Student: The target is an OmpR/PhoB-type domain-containing protein from Ktedonobacterales, possibly just one domain of it.

Its sequence is: MIVSYEDVAQSRPQKHSVSVIGIRWNAKRRTIVIGDRTVTLTPTEYHLLCSLQYGVPITYTDLVRTVYNCALDEKVRIMLDKHIDRIRGKIRGSGIYVYCVLTYGYLLFDELLPEEEG

The starting binder is a nanobody: QVQLVESGGGLVQPGGSLRLSCAASGSSSDKILHGWYRQAPGKQRELVAHIPSRDRKAYADSVKGRFTISRDNAKNTVYLQMNSLKPEDTAVYYCNEFSPDGESFSGEKQQLRLSWGQGTQVTVSS

Folding the sequences together gives this model.
Amino acid sequence: MIVSYEDVAQSRPQKHSVSVIGIRWNAKRRTIVIGDRTVTLTPTEYHLLCSLQYGVPITYTDLVRTVYNCALDEKVRIMLDKHIDRIRGKIRGSGIYVYCVLTYGYLLFDELLPEEEG
Amino acid sequence: QVQLVESGGGLVQPGGSLRLSCAASGSSSDKILHGWYRQAPGKQRELVAHIPSRDRKAYADSVKGRFTISRDNAKNTVYLQMNSLKPEDTAVYYCNEFSPDGESFSGEKQQLRLSWGQGTQVTVSS
């Protein structure tokens, strides 16, 4: 499946695109379904996760502008990281991960790292 | 540490083709992701193609159907096949790599490093 990176990078709606990460989205209830697991998100968490839904790395600047409607600074970056941490807690164990791309942004994806025991 | 070297750029007429290569050294993980970005004069660097796995590829709308990203793991090289080139494709093309940062499988703070190549110029002109 091929998605529009320009729309994803600016968090524009994708009318004909579908998620490539195996997440089912319910905007009205602000829930997602991964396998047989349903996760309820706050409005901010849902918006933030939607910005990442196409499996494309999105910069900190673009995420902050899209979700918080402001410029990136130290305080806003800490707020973004806290929201990401909450999302990570809600999806832990699902096989879907939010990766931090150092000095760049965040990436939502399913199989970047080994899941198995060490 | 990862070092990325792009090659294959040049001058080509509209409608022509080029194949860019990005040779990676110092990488050994099969969980390494690659992408191609481009930057035209006076514009921001933009994503062209991303290959998180062999079966998943993503492209900018402006290049869909014309460009193909691929990876040869034996040669540790990523390619961008560019067909039906247009003057609008003129830019410096950069490859990059997203790689695990040590203990990235911990699950608490999954981290990737981003490395860039130095770029290769593509000029499409009649």

Where is the binding site?

Tutor: It centres on the target's strand residues Y99, C100, V101, Y104 and F109, with loop residues such as P57 and L102. Numbering is sequential along each chain, not by an antibody scheme. All structures and binding effects here are predicted, not measured.

Student: The first trial is E108→D in the binder's CDR3, where the glutamate forms a salt bridge with target R92. Would binding suffer?

Tutor: No, predicted binding actually improves, and this becomes the baseline, the design that further substitutions build on. D108 keeps the salt bridge while the pose shifts: binder L112 gains contact with the target's own L112, and binder A58 leaves target Y5. The shorter acid may hold the loop in a better position.

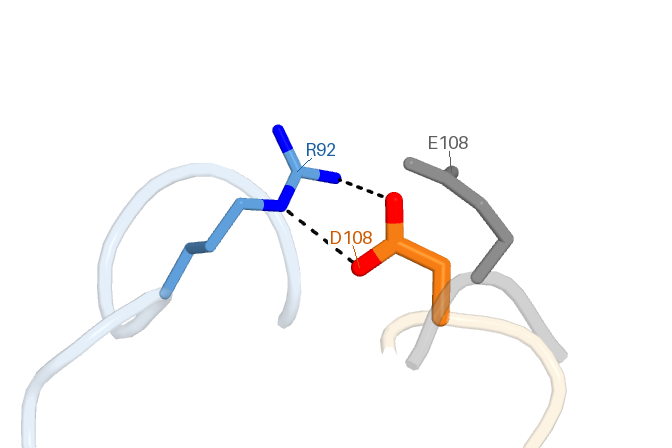
E108→D beside target R92, with the old side chain gray, the new one orange and the target blue. Each close-up shows one of several predicted models, with close polar atoms joined by dashes; the text counts only contacts that most of the models share.

Student: Binder L112, in CDR3, rests against target Y99 and L112 and makes backbone hydrogen bonds with C100 and L102. What is the net effect of L112→N?

Tutor: A large net loss in predicted binding. No reliable pose emerges. Polar asparagine probably cannot replace the hydrophobic packing that supports the backbone pairing.

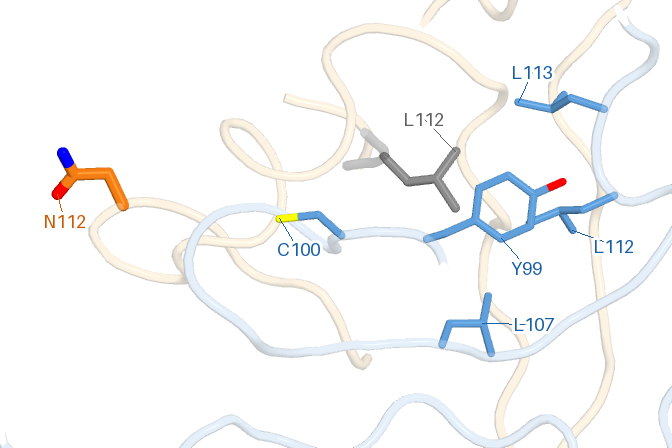
L112→N laid onto the earlier pose, near target Y99, C100, L107, L112 and L113.

Student: Binder L114, also in CDR3, touches target P57, V101 and Y104. Does L114→Y raise binding?

Tutor: It doesn't; it lowers predicted binding sharply. Tyrosine reaches the same residues, but the pose shifts, adding a salt bridge from binder D55 to target R12. The contacts don't explain the loss, though the ring may be too bulky.

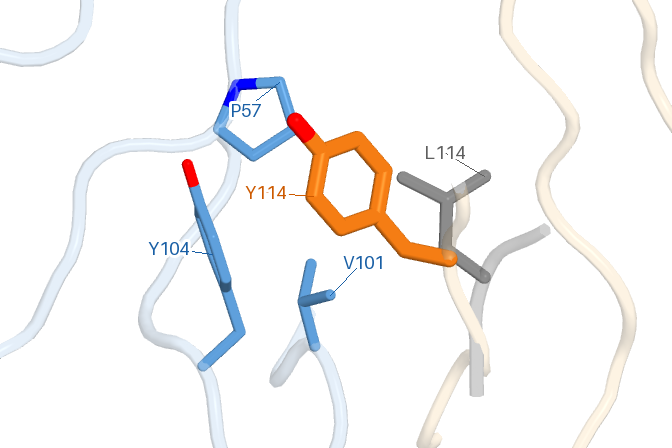
L114→Y with target P57, V101 and Y104.

Student: Binder L33 in CDR1 contacts target F109 and L112, R56 in CDR2 grazes target E111, and F98 in CDR3 meets target P57 and L107. Could L33→I, R56→Q and F98→Y together weaken the interaction?

Tutor: Unlikely; it is predicted to stay similar, so the baseline stands. In a shifted pose, I33 touches target L112 and L113, Q56 has no lasting contact, and Y98 keeps the same partners. These substitutions may be tolerated, or their effects may cancel.

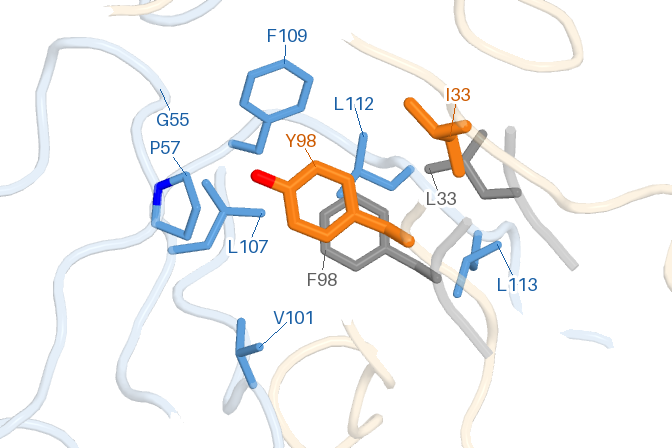
F98→Y and L33→I with target P57, L107, F109, L112 and L113.

Student: Binder Q111 in CDR3 lies against target L102. What would you anticipate from Q111→M?

Tutor: Essentially no change in predicted binding, so Q111 stays. The pose shifts and methionine touches target C100 as well as L102, but the extra contact apparently adds little.

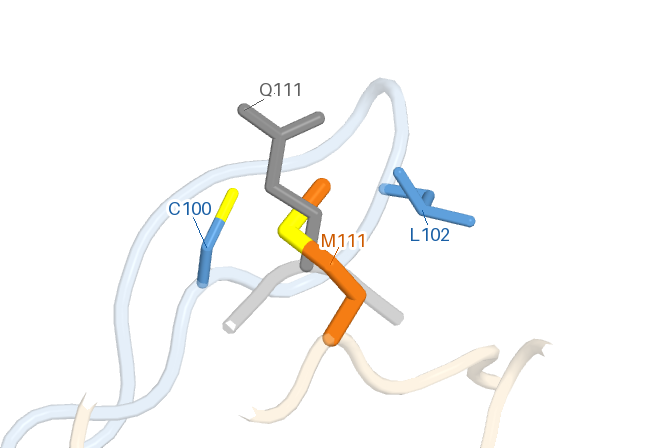
Q111→M with target C100 and L102.

Student: Binder R56 brushes target E111, F105 in CDR3 touches target Y99 and L113, and L114 sits on target P57, V101 and Y104. After R56→E, F105→Y and L114→E, does the binder attach better?

Tutor: No, it is predicted to attach far less well, with no dependable pose. Burying a charge at position 114 is a plausible cause, but this trial cannot separate the substitutions.

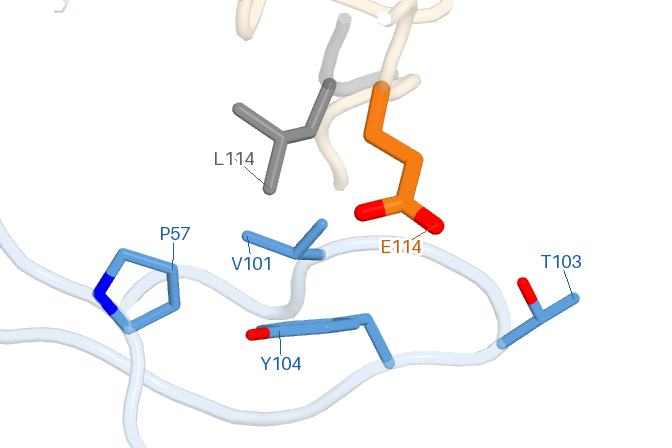
L114→E with target P57, V101, T103 and Y104.

Student: Take binder L112 again, against target Y99 and L112 and backbone-paired with C100 and L102. If L112→D were made, would binding suffer?

Tutor: Yes, predicted binding suffers severely, and the binder cannot be placed with confidence. Aspartate is short and costly to pull out of water, which probably suits this hydrophobic spot poorly.

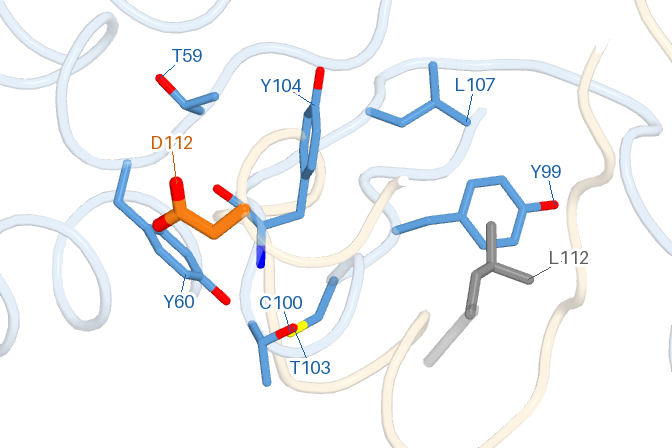
L112→D laid onto the earlier pose, near target residues including Y60, Y99, C100 and Y104.

Student: What is the net effect when that same leucine, with those same contacts, undergoes L112→Q?

Tutor: A large computed loss, again without a trustworthy pose. Glutamine is neutral and longer than aspartate, so the shared problem seems to be polarity more than charge or length.

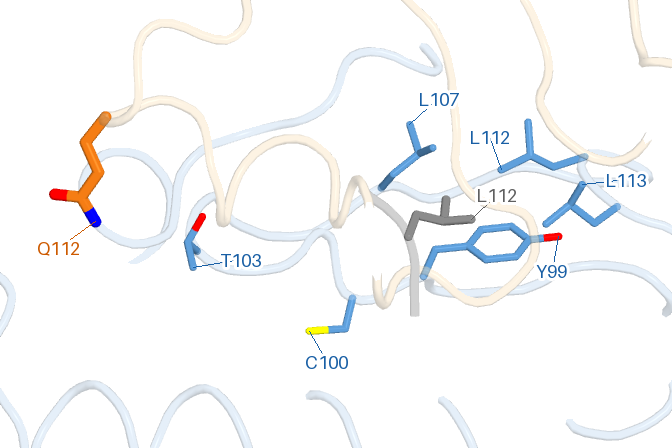
L112→Q laid onto the earlier pose, near target residues including Y99, C100 and L112.

Student: Binder Y59 in CDR2 has no stable contact, F98 touches target P57 and L107, and L112 lies along the target's Y99 strand. Does combining Y59→N, F98→L and L112→Q raise binding?

Tutor: It doesn't; modelled binding falls steeply. The binder adopts a different pose, with L98 on target Y99 and V101, and neither N59 nor Q112 steadily engaged. L112→Q is damaging alone, so it could account for this.

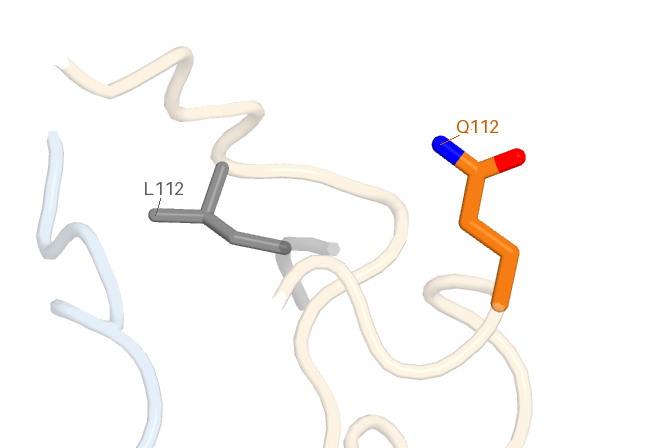
L112→Q, with the old binder laid onto the new pose.

Student: Binder A58 in CDR2 has no steady partner in the baseline. Could A58→K weaken the interaction?

Tutor: Unlikely; it is predicted to strengthen it, and K58 joins D108 in the baseline. Lysine lies against target V20 and forms a salt bridge with target D110, while binder L47 also meets V20. Its length and positive charge probably exploit an acid that alanine cannot reach.

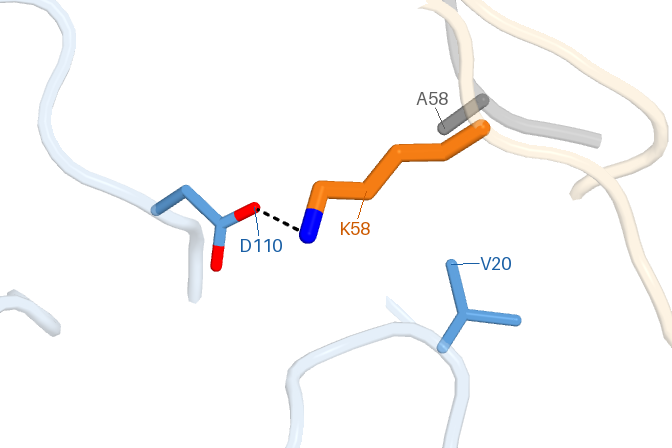
A58→K with target V20 and D110.

Student: In the binder's CDR3, P100 has no lasting contact, Q110 touches target Y97 and Y99 and pairs with the C100 backbone, and R113 grazes target L102. What would you anticipate from P100→L, Q110→R and R113→Y?

Tutor: A predicted improvement, and all three enter the baseline. L100 skims target P114, and Y113 settles against target L102. R110 keeps target Y99 but now hydrogen-bonds to the backbone of target L112. Binder I32, Q44 and P52 gain target L113, I2 and F109 respectively, while binder F105 loses L113. Broader packing may explain the gain, but no single substitution can be credited.

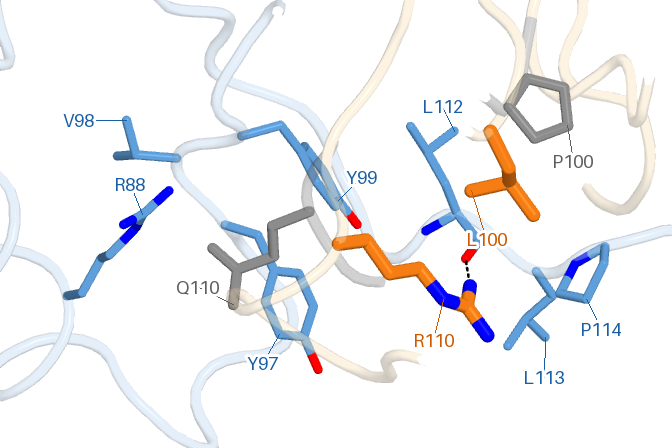
Q110→R and P100→L with target residues including Y97, Y99, L112 and P114.

Student: Binder P52 in CDR2 rests on target F109. After P52→I, does the binder attach better?

Tutor: No, it is expected to attach less well. Isoleucine keeps F109 and adds target L112, but binder I32 loses target L113 and P114, and binder H50 loses its packing against target G55. Proline may shape the loop so that its neighbours fit.

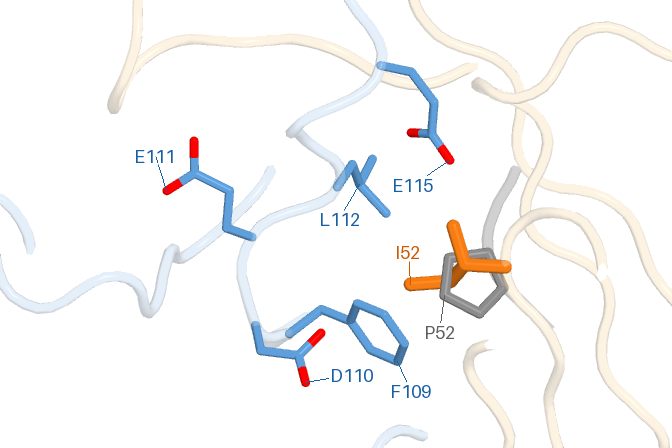
P52→I with target F109, D110, E111, L112 and E115.

Student: Binder L33 touches target F109 and L112. S53 in CDR2 hydrogen-bonds to the target's L113 backbone and touches E115, and L114 covers target P57, V101 and Y104. With L33→M, S53→G and L114→F, would binding suffer?

Tutor: Yes, predicted binding suffers greatly. The pose shifts: M33 loses F109, G53 has no stable contact, F114 loses Y104, and binder I32 leaves the target's L112 to P114 stretch, though some contacts form elsewhere. The ring at 114 echoes L114→Y, but any of the three could contribute.

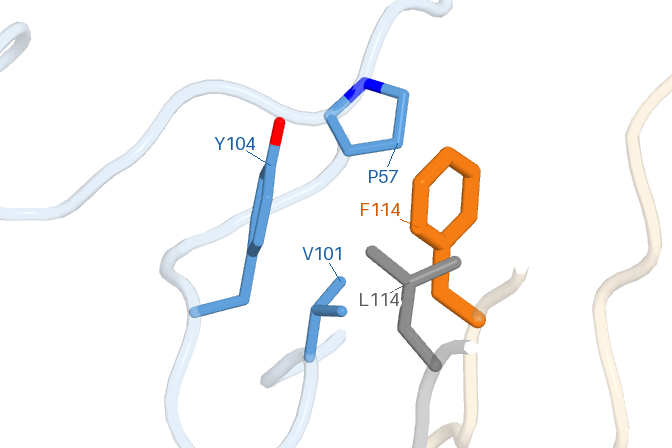
L114→F with target P57, V101 and Y104.

Student: Binder R54 in CDR2 lies along target L113, E115 and E116, with a hydrogen bond to the P114 backbone and a salt bridge to E116. What is the net effect of R54→S?

Tutor: A net loss in computed binding. Serine holds none of those contacts, and binder I32, Q44 and H50 lose some packing, although L100 gains target L113. Arginine's reach and charge likely suit this acidic tail.

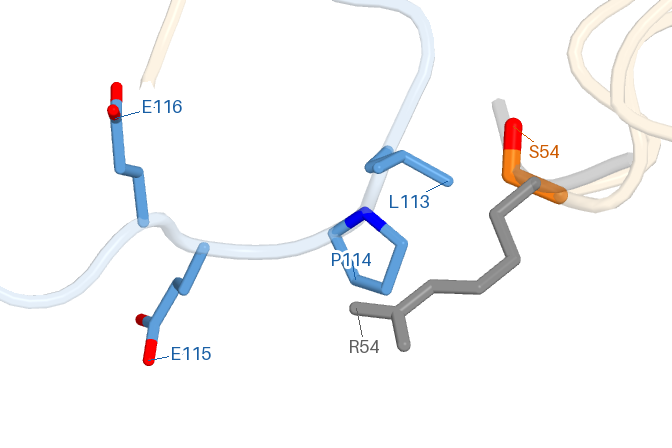
R54→S with target L113, P114, E115 and E116.

Student: Binder P52 touches target F109, and D108 engages target R88 and bridges to R92. Binder L112 touches target Y99 and pairs with C100 and L102. Does combining P52→Y, D108→Q and L112→Y raise binding?

Tutor: It doesn't; predicted binding drops sharply. Y52 keeps F109 and adds target L112 and a hydrogen bond to D110. Y112 keeps its contacts and also reaches target L112, but Q108 disengages, and binder I32, Q44 and H50 lose some packing. The missing salt bridge or crowding by either ring could be responsible.

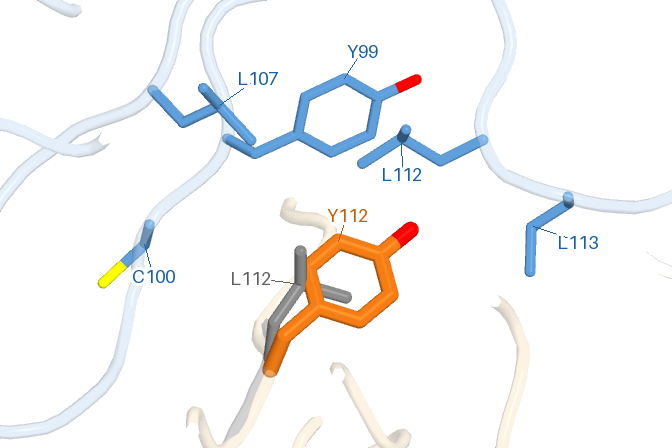
L112→Y with target Y99, C100, L107, L112 and L113.

Student: Which design is best overall?

Tutor: The one carrying E108→D, A58→K, P100→L, Q110→R and R113→Y. It is predicted to bind far better than the start, with a confidently modelled interface.

Its sequence is: QVQLVESGGGLVQPGGSLRLSCAASGSSSDKILHGWYRQAPGKQRELVAHIPSRDRKKYADSVKGRFTISRDNAKNTVYLQMNSLKPEDTAVYYCNEFSLDGESFSGDKRQLYLSWGQGTQVTVSS

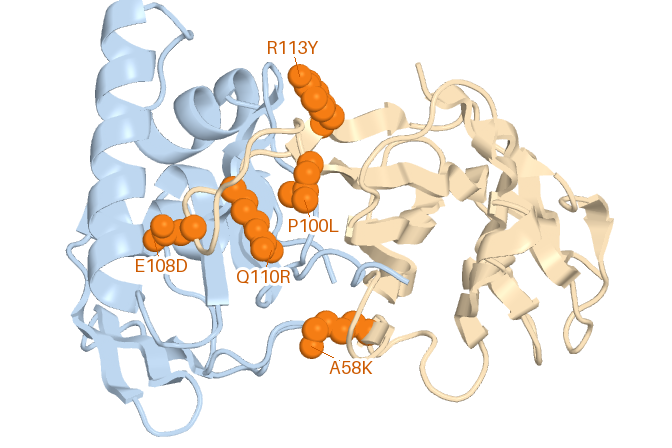
The final complex, with the target pale blue, the binder pale orange and side chains that differ from the start as orange spheres.

Student: So what does this target want from a binder?

Tutor: The predictions favor a CDR3 that pairs its backbone with target C100 and L102, with leucines at binder 112 and 114 covering target Y99, P57, V101 and Y104. Binder F98 and framework Y37 and W116 add aromatic packing around target P57, and Y113 covers target L102, though its benefit appears only together with L100 and R110.

Around that core, they favor complementary charges: a short acid at binder 108 for target R92, lysine at 58 for target D110, and arginine at 54 for target E116. Proline at 52 fares better than isoleucine, while 111 accepts glutamine or methionine.

They argue against asparagine, aspartate or glutamine at binder 112, tyrosine and probably other rings or acids at 114, and trimming R54 to serine. They also caution against adding bulk for one new contact when neighbouring residues lose theirs.